# Substitutions in a nanobody designed against DnrO

The starting design was a 126-residue nanobody (VHH), modelled against a largely helical patch of the DnrO protein from Alphaproteobacteria. No experimental measurements were used; all structures and binding effects are computational predictions.

Target sequence: MTALALCLVLGQPALAAGPHAHEGPTATTRPQLDHGKKWPTDDVLRRGMNDISLAMRQSLGPIHSNVFTSARYEALAARIQAQVDDVVGNCKLPEQADQQLHLVLEQIIDGAARMKSGTGRDEGAIKIVRALAQYGEYFDHAGWQPLKH

Starting nanobody: QVQLVESGGGLVQPGGSLRLSCAASGSLFRLRANGWYRQAPGKQRELVAHITYNGSTNYADSVKGRFTISRDNAKNTVYLQMNSLKPEDTAVYYCNEARNGYTGDRAGDPSIYDSWGQGTQVTVSS

Co-folded model of the target and the binder:
């Protein structure tokens, strides 16, 4: 007898067949959940993100009060970049979780670079705060404490 | 799945130059580390050049000052500029990629790379 026809078309999430995409794609891609669940984390990732969050928490008051010096911004950026390097080099997540993490880490990297430059340092800090909020929303990190606005 | 496609190999006279390219397919390129290894006949693959996600480079001693690795994140492409070529540079050149983009001192360990290209021949004729 003839072989069974396999007609099951699983709904791959269609790449958005871009409806009216007048702007370039991917300016900022928001993370997605894993079928409604947060992505797993490992010890390396959690330690690194905890330190980045702590560094921002300790700095946001003086930043909001506009008394955070250029030297403090550069030290903060260096601290954050060192933690990103450690995470990127040592974190071991499943491939799909790793892809989602990269969306968050790219924003943190961009924010740190902006804090280190001479223009828009506070905008760099805001970018990192937003990236940390996304991390907490999409990743399963026990004990994660959101930063205040 | 990441795919790596090398180009730019060929035949060149000693003292000449070549630029190798490695086009990567995949959305993860920016936070990856990339490199070039080479394999001459009868020898094992050896590190030539490596670049981390944030631009730190590592070169084999035999190519320092002559070769330059670079990345273009917009094109998902890694380059190897090869100047002052010598007959000893004759080899198949392989690009590679490590999932973990900050490799530190591990660039010379071939087991850390998750993807390898098919290779491009570079021949420096005397």
């Amino acid at each position: 007898m003839t072989a069974l026809a396999l007609c099951l078309v699983l709904g791959q999430p269609a790449l958005a067949a871009g409806p009216h995409a007048h702007e370039g794609p991917t300016a900022t891609t928001r993370p997605q959940l894993d079928h409604g669940k947060k992505w797993p984390t490992d010890d390396v990732l959690r330690r690194g993100m905890n330190d980045i969050s702590l560094a921002m928490r300790q700095s946001l008051g003086p930043i909001h009060s506009n008394v955070f010096t250029s030297a403090r911004y550069e030290a903060l950026a260096a601290r954050i970049q060192a933690q990103v390097d450690d995470v990127v080099g040592n974190c071991k997540l499943p491939e799909q979780a790793d892809q989602q993490l990269h969306l968050v880490l790219e924003q943190i990297i961009d924010g740190a670079a902006r804090m280190k430059s001479g223009t828009g340092r506070d905008e760099g800090a805001i970018k990192i705060v937003r990236a940390l909020a996304q991390y907490g929303e999409y990743f399963d990190h026990a004990g994660w404490q959101p930063l205040k606005h | 799945q990441v795919q790596l496609v090398e180009s730019g190999g060929g035949l060149v006279q000693p003292g000449g130059s070549l630029r190798l390219s490695c086009a990567a397919s995949g959305s993860l390129f920016r936070l990856r580390a990339n490199g070039w290894y080479r394999q001459a006949p009868g020898k094992q693959r050896e590190l030539v050049a490596h670049i981390t996600y944030n631009g730190s480079t590592n070169y084999a001693d035999s190519v320092k000052g002559r070769f330059t690795i670079s990345r273009d994140n917009a094109k998902n492409t890694v380059y190897l500029q090869m100047n002052s070529l010598k007959p000893e540079d004759t080899a198949v050149y392989y690009c590679n990629e490590a999932r973990n983009g900050y490799t530190g001192d591990r660039a010379g360990d071939p087991s850390i790379y998750d993807s390898w290209g098919q290779g491009t021949q570079v021949t420096v004729s005397s």

Numbering is sequential along each chain and follows no antibody scheme. All three of the nanobody's binding loops met the target. In CDR1, Leu28 lay against target Gln99 and His102, and Leu31 against target His102, Leu105 and Glu106. Arg30 rested on target Glu106 and formed a salt bridge with Asp110. In CDR2, Tyr53 hydrogen-bonded to target Gln81 and Asp85 and leaned on Asp85 and Val88.

In CDR3, Arg99 paired with target Asp98 and hydrogen-bonded to the backbone of Leu93. Asn100 touched target Gly89, Arg106 hydrogen-bonded to that glycine's backbone, and Tyr102 lay against target Asp85.

Each round altered the baseline, meaning the best design so far, and was compared with it. Substituted positions always belong to the nanobody.

## 1. Glycine 101 to asparagine

With glycine 101 changed to asparagine, the nanobody was predicted to bind less readily. This CDR3 glycine had only grazed target Val88. Asparagine made fuller contact, but the nanobody shifted and Arg106 lost its hydrogen bond to target Gly89, suggesting that the added side chain was hard to accommodate. The starting design remained the baseline.

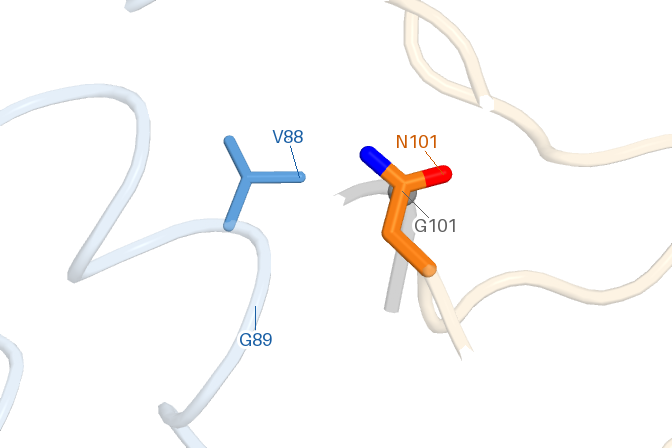
Glycine 101 to asparagine near target Val88 and Gly89, with the old side chain in gray, the new one in orange and target residues in blue, as in all close-ups. Throughout, dashed lines are the polar contacts of just the one model drawn; a bond that most other predictions lack is treated as absent in the text.

## 2. Tyrosine 53 to isoleucine

Upon substitution of tyrosine 53 to isoleucine, the modelled complex formed far less readily. No reliable binding position emerged, and the variant was dropped. Isoleucine is hydrophobic enough to suit target Val88, but lacks tyrosine's ring and the hydroxyl that could hydrogen-bond to target Gln81 and Asp85.

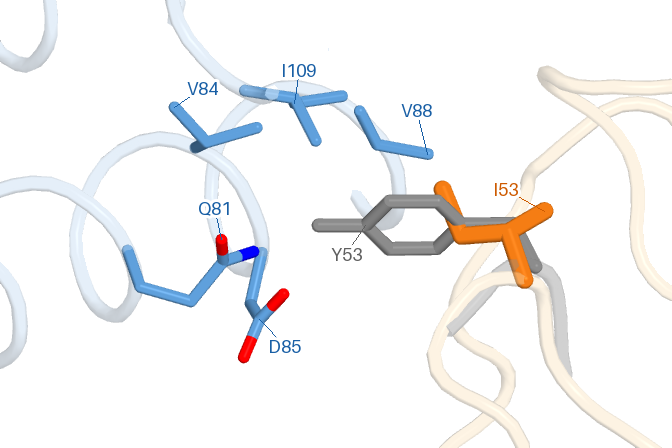
Tyrosine 53 to isoleucine, overlaid on the earlier pose, with target Gln81, Asp85 and Val88.

## 3. Leucine 28 to asparagine

The leucine 28 to asparagine change helped predicted binding. Asparagine, similar in size to leucine, kept the contacts with target Gln99 and His102 and added a hydrogen bond to the histidine. An amide plausibly suited these polar neighbours better than a hydrocarbon did. This variant became the baseline.

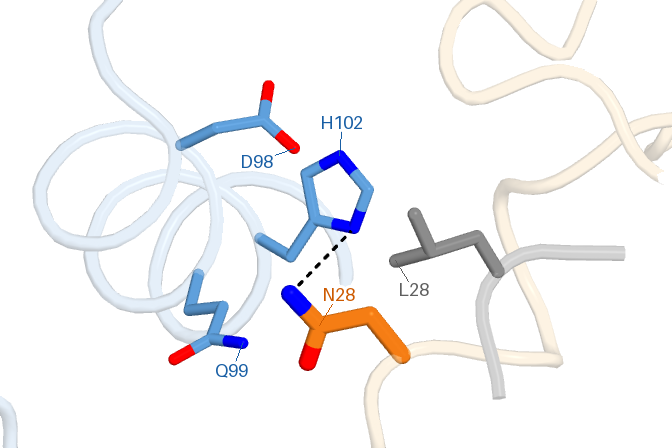
Leucine 28 to asparagine beside target Gln99 and His102.

## 4. Asparagine 100 to glycine

For the asparagine 100 to glycine variant, the computed affinity declined steeply. In the baseline, Asn100 lay against target Gly89 and hydrogen-bonded to the backbone of Val88 and Cys91, where a target helix gives way to a loop. Glycine barely reached Val88 and Gly89, and may also have loosened CDR3. Asparagine was retained.

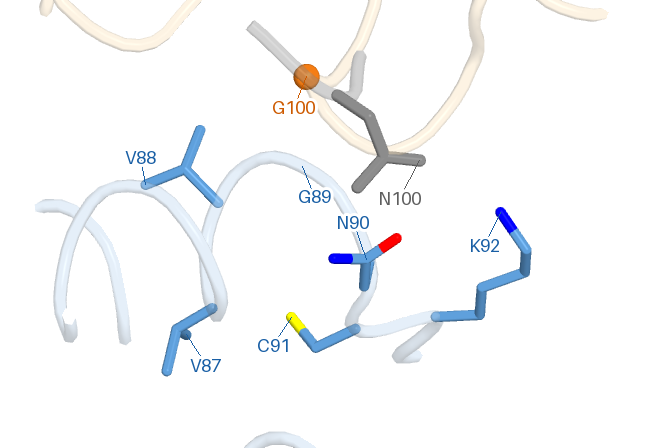
Asparagine 100 to glycine beside target Val88, Gly89 and Cys91.

## 5. Arginine 32 to serine and glycine 101 to alanine

Introduced into the baseline, arginine 32 to serine and glycine 101 to alanine produced a large loss in predicted binding. The variant could not be placed with confidence and was discarded. Serine could not reproduce the salt bridge that Arg32, in CDR1, had made with target Asp98, while alanine added a methyl group near target Val88. Either substitution could have been responsible.

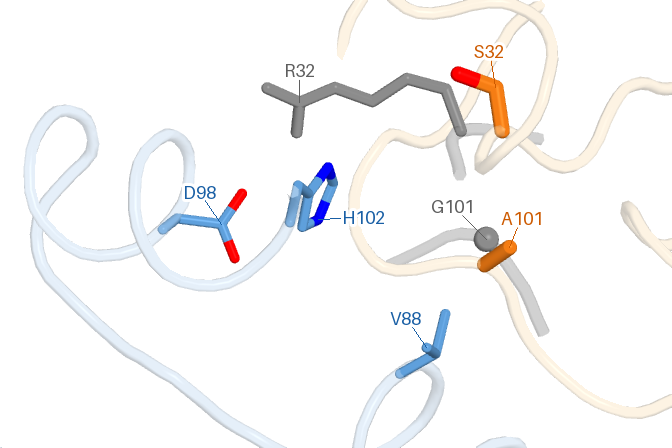
Arginine 32 to serine and glycine 101 to alanine, with target Val88, Asp98 and His102.

## 6. Tyrosine 53 to lysine

With tyrosine 53 changed to lysine, the nanobody was expected to bind far less readily. Its placement became uncertain, and tyrosine was kept. Although lysine could in principle pair with target Asp85, a flexible, charged chain was probably a poor substitute for a ring resting on Val88. Neither hydrophobicity nor positive charge alone had sufficed here.

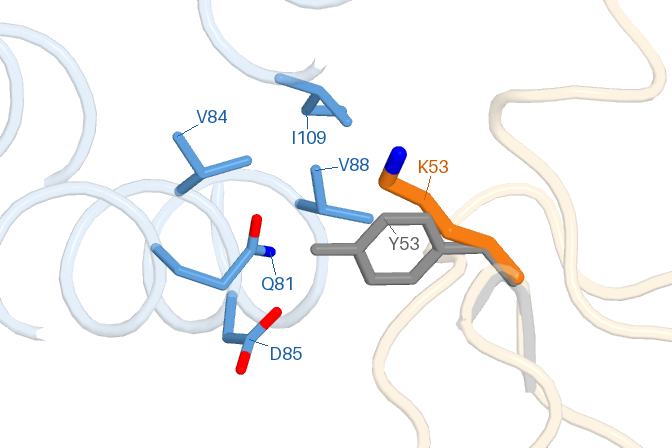
Tyrosine 53 to lysine, overlaid on the earlier pose, with target Gln81, Asp85 and Val88.

## 7. Leucine 31 to asparagine

Upon substitution of leucine 31 to asparagine, the complex was predicted to form much less readily. No dependable pose was found, so the baseline stood. Leucine had covered target His102, Leu105 and Glu106. The exchange that helped at position 28 here put a polar amide against a target leucine, probably sacrificing hydrophobic contact.

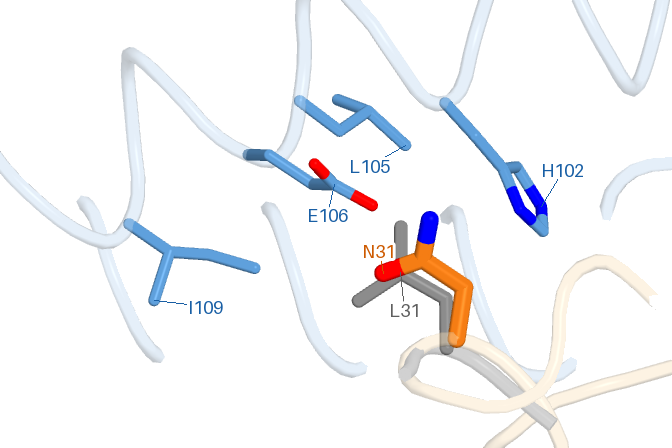
Leucine 31 to asparagine, overlaid on the earlier pose, with target His102, Leu105, Glu106 and Ile109.

## 8. Arginine 30 to asparagine

The arginine 30 to asparagine change hurt modelled binding severely. Short and neutral, asparagine only brushed target Glu106 and could not maintain the salt bridge with Asp110, and the nanobody moved on the target. This acidic patch appeared to favor a long, positive side chain, and arginine stayed.

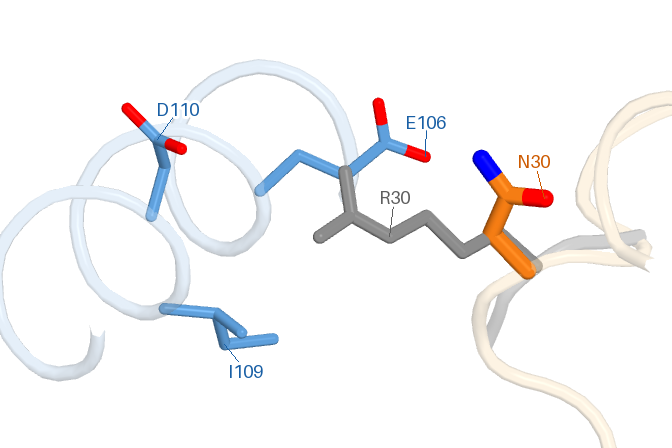
Arginine 30 to asparagine near target Glu106 and Asp110.

## 9. Glycine 101 to glutamate

For the glycine 101 to glutamate variant, the predicted affinity declined. Glutamate settled against target Gly89 as the pose changed, and neighbouring Asn100 lost both its contact with Gly89 and its hydrogen bonds to target Val88 and Cys91. As in round 1, a new contact apparently came at the expense of existing ones. The substitution was not kept.

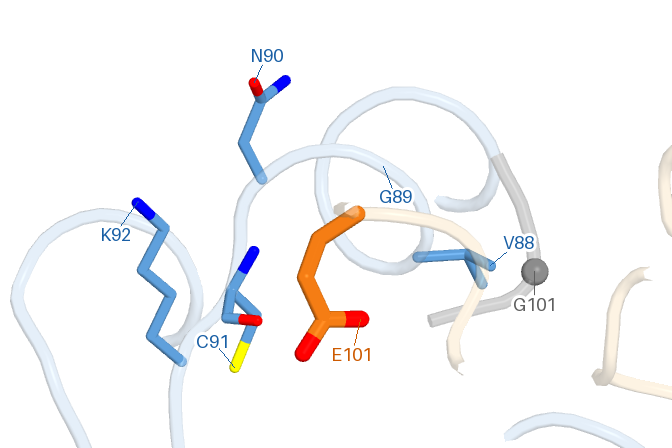
Glycine 101 to glutamate, with the old nanobody overlaid on the new pose, near target Val88, Gly89 and Cys91.

## 10. Tyrosine 53 to valine and tyrosine 102 to tryptophan

Made together in the baseline, tyrosine 53 to valine and tyrosine 102 to tryptophan produced a large loss in computed binding. The variant had no convincing position and was set aside. Both tyrosines had touched target Asp85; one gave way to a small aliphatic group and the other to a bulkier ring. Rounds 2 and 6 made the loss of Tyr53 a plausible cause, but the two effects were not separated.

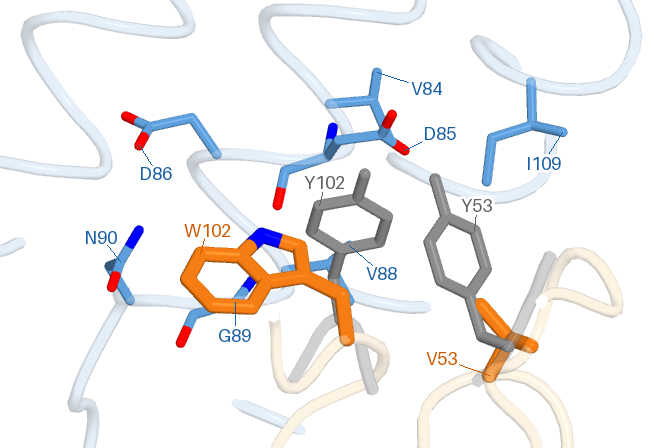
Tyrosine 53 to valine and tyrosine 102 to tryptophan, overlaid on the earlier pose, with target Asp85 and Val88.

## 11. Arginine 30 to tyrosine and arginine 99 to lysine

Carrying arginine 30 to tyrosine and arginine 99 to lysine, the nanobody was predicted to bind far less readily. Its pose was unresolved, and both arginines were retained. Tyrosine removed the charge that had paired with target Asp110. Lysine kept the charge at position 99 but lacked the branched tip of arginine, a residue that had touched target Glu95 and hydrogen-bonded to the Leu93 backbone. Each substitution's share of the loss was unknown.

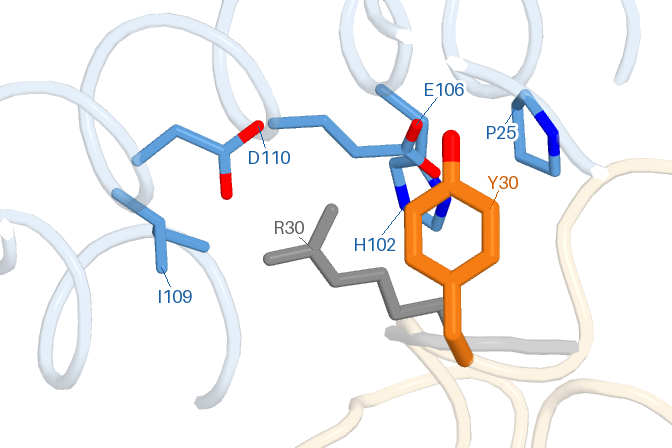
Arginine 30 to tyrosine, overlaid on the earlier pose, with target Glu106 and Asp110.

## 12. Glycine 101 to tyrosine

Upon substitution of glycine 101 to tyrosine, the modelled complex formed far less readily. The ring found no lasting contact with the target, the nanobody shifted, and Asn100 lost its hold on target Val88 and Gly89. Amide, acidic and aromatic replacements had all disturbed the pose, suggesting that the loop relied on glycine's small size or backbone freedom. Glycine was kept.

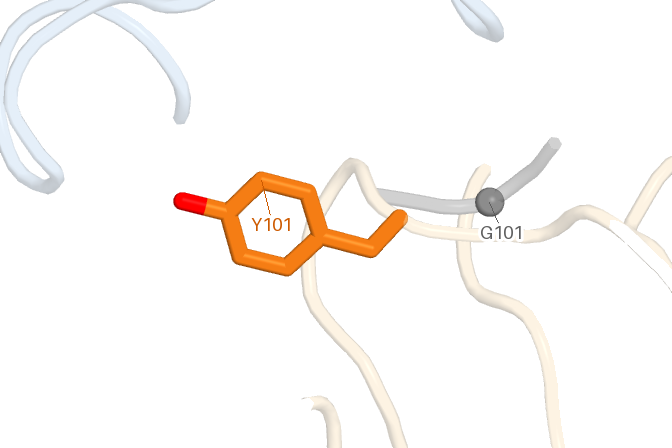
Glycine 101 to tyrosine, with the old nanobody overlaid on the new pose and no target residue close enough to be drawn.

## 13. Asparagine 100 to glutamine

The asparagine 100 to glutamine change was roughly neutral for predicted binding. The longer amide stayed against target Gly89 but gave up the hydrogen bonds to the Val88 and Cys91 backbone. Taken with round 4, this suggested that a side chain filling the space mattered more than those particular bonds. The baseline kept asparagine.

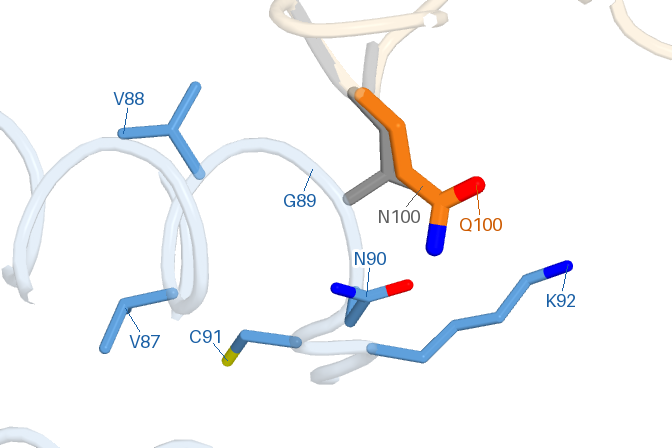
Asparagine 100 to glutamine beside target Val88, Gly89 and Cys91.

## 14. Arginine 30 to asparagine and arginine 106 to asparagine

For the variant combining arginine 30 to asparagine with arginine 106 to asparagine, the expected affinity fell sharply. It lacked a credible pose and was dropped. The arginines had linked the nanobody to target Asp110 and the Gly89 backbone, respectively. Because the first substitution was already very costly alone, the result revealed little about Arg106.

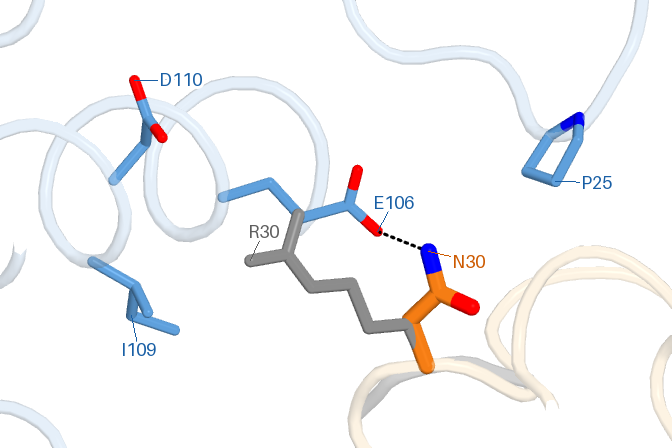
Arginine 30 to asparagine near target Glu106 and Asp110.

## 15. Leucine 31 to tryptophan

Introduced into the baseline, leucine 31 to tryptophan produced a gain in predicted binding. The indole ring kept leucine's contacts with target His102, Leu105 and Glu106 and also reached Val88 and Ile109, probably covering this hydrophobic patch more completely. Nearby, Arg30 switched its salt bridge from target Asp110 to Glu106, and Asn28 lost its packing against target His102 while keeping the hydrogen bond. The variant became the baseline.

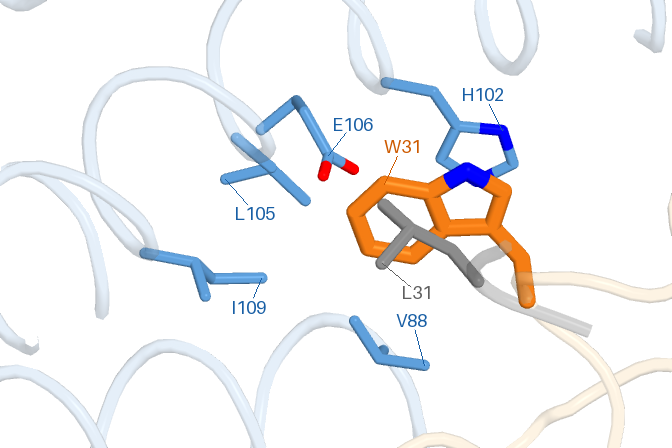
Leucine 31 to tryptophan among target Val88, His102, Leu105, Glu106 and Ile109.

## 16. Asparagine 28 to glycine and tyrosine 102 to glutamate

With asparagine 28 changed to glycine and tyrosine 102 to glutamate, the nanobody was predicted to bind more readily. The contacts did not clearly explain why. Glycine gave up the hydrogen bond to target His102 and made no steady contact, while glutamate lay against target Asp85, bringing two negative charges together. A new hydrogen bond from Asn100 to target Lys92 may have helped. Neither substitution could be credited alone, and both entered the baseline.

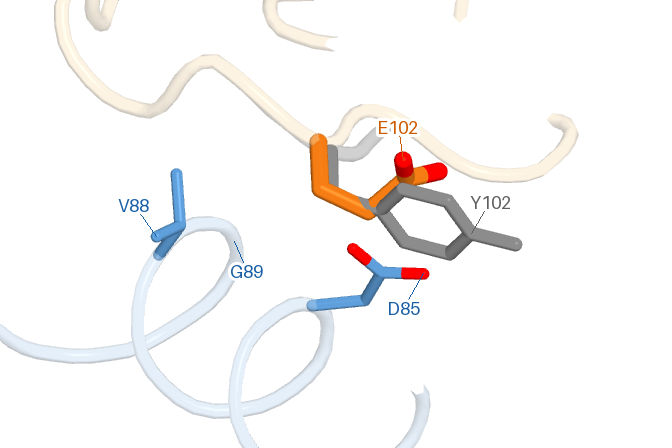
Tyrosine 102 to glutamate near target Asp85, Val88 and Gly89.

## 17. Tryptophan 31 to leucine

Upon reversion of tryptophan 31 to leucine, the computed complex formed far less readily. Position 31 no longer reached target Val88 or Ile109, and the pose shifted. Arg30 returned its salt bridge from target Glu106 to Asp110, and the Gly28 backbone gained a hydrogen bond to target His102, but these evidently did not compensate. Tryptophan, now favored in two backgrounds, was retained.

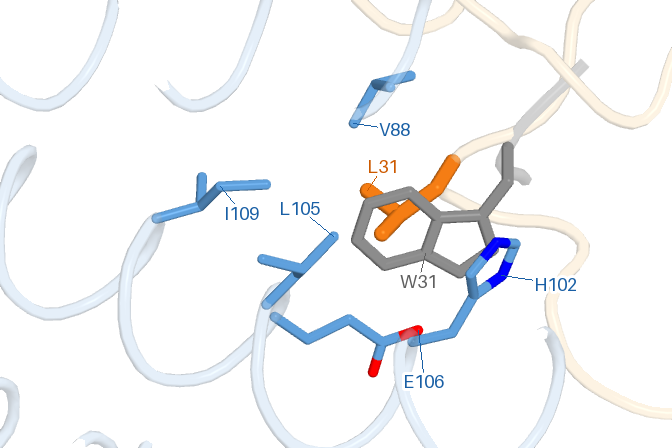
Tryptophan 31 to leucine among target Val88, His102, Leu105, Glu106 and Ile109.

## 18. Tryptophan 31 to lysine and glycine 101 to leucine

The combined change of tryptophan 31 to lysine and glycine 101 to leucine greatly hurt predicted binding. No trustworthy pose remained, and the baseline was unchanged. Lysine brought a charge to the hydrophobic patch that tryptophan had covered, and leucine added bulk near target Val88, at a position where other side chains had fared poorly. Both plausibly contributed.

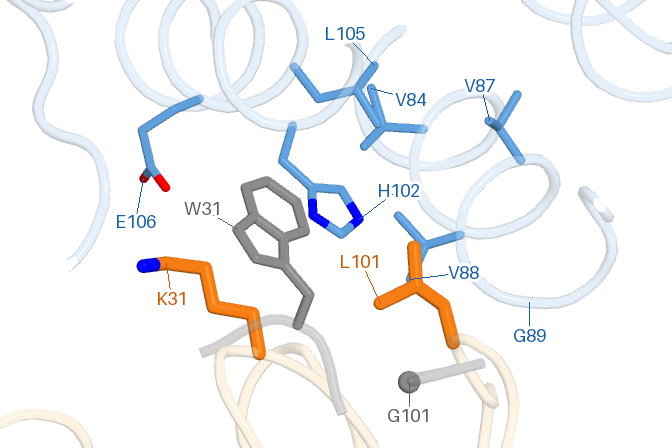
Tryptophan 31 to lysine and glycine 101 to leucine, overlaid on the earlier pose, with target Val88, His102, Leu105 and Glu106.

## The resulting design and the target's preferences

The best design came from round 16 and differed from the start at Gly28, Trp31 and Glu102. It was predicted to bind far better than the starting nanobody, with a confidently modelled interface.

Final nanobody: QVQLVESGGGLVQPGGSLRLSCAASGSGFRWRANGWYRQAPGKQRELVAHITYNGSTNYADSVKGRFTISRDNAKNTVYLQMNSLKPEDTAVYYCNEARNGETGDRAGDPSIYDSWGQGTQVTVSS

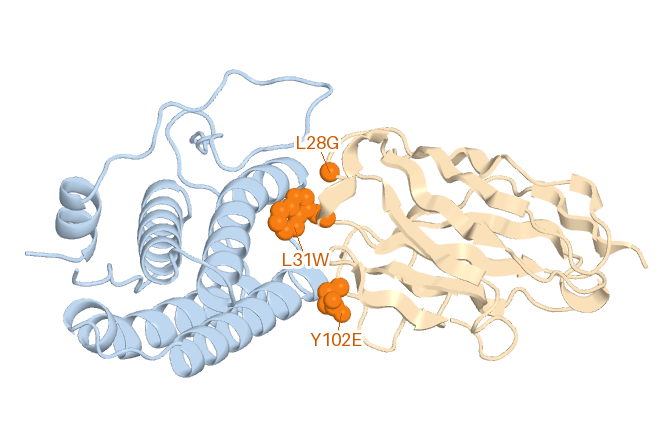
The final complex, with the target in pale blue, the nanobody in pale orange and the side chains that differ from the start as orange spheres.

The predictions favored a large aromatic residue at position 31, with tryptophan spanning target Val88, His102, Leu105, Glu106 and Ile109. They favored tyrosine at position 53, combining packing on target Val88 with hydrogen bonds to Gln81 and Asp85, and arginine at position 30, facing target Glu106 and Asp110. In CDR3, they favored an amide side chain at position 100, against target Gly89, followed by glycine at 101.

The final model also had Arg99 engaging target Asp98 and Leu93, Ser27 hydrogen-bonded to target Gln99, and Asn54 to target Asp85, although none of these was tested alone. Positions 28 and 102 appeared more permissive, and nothing established that the like charges of Glu102 and target Asp85 were helpful in themselves.

The predictions argued against smaller or polar residues at position 31, aliphatic or lysine replacements for Tyr53, and a short, neutral residue at position 30. They also disfavored removing the side chain at position 100 or adding one at 101.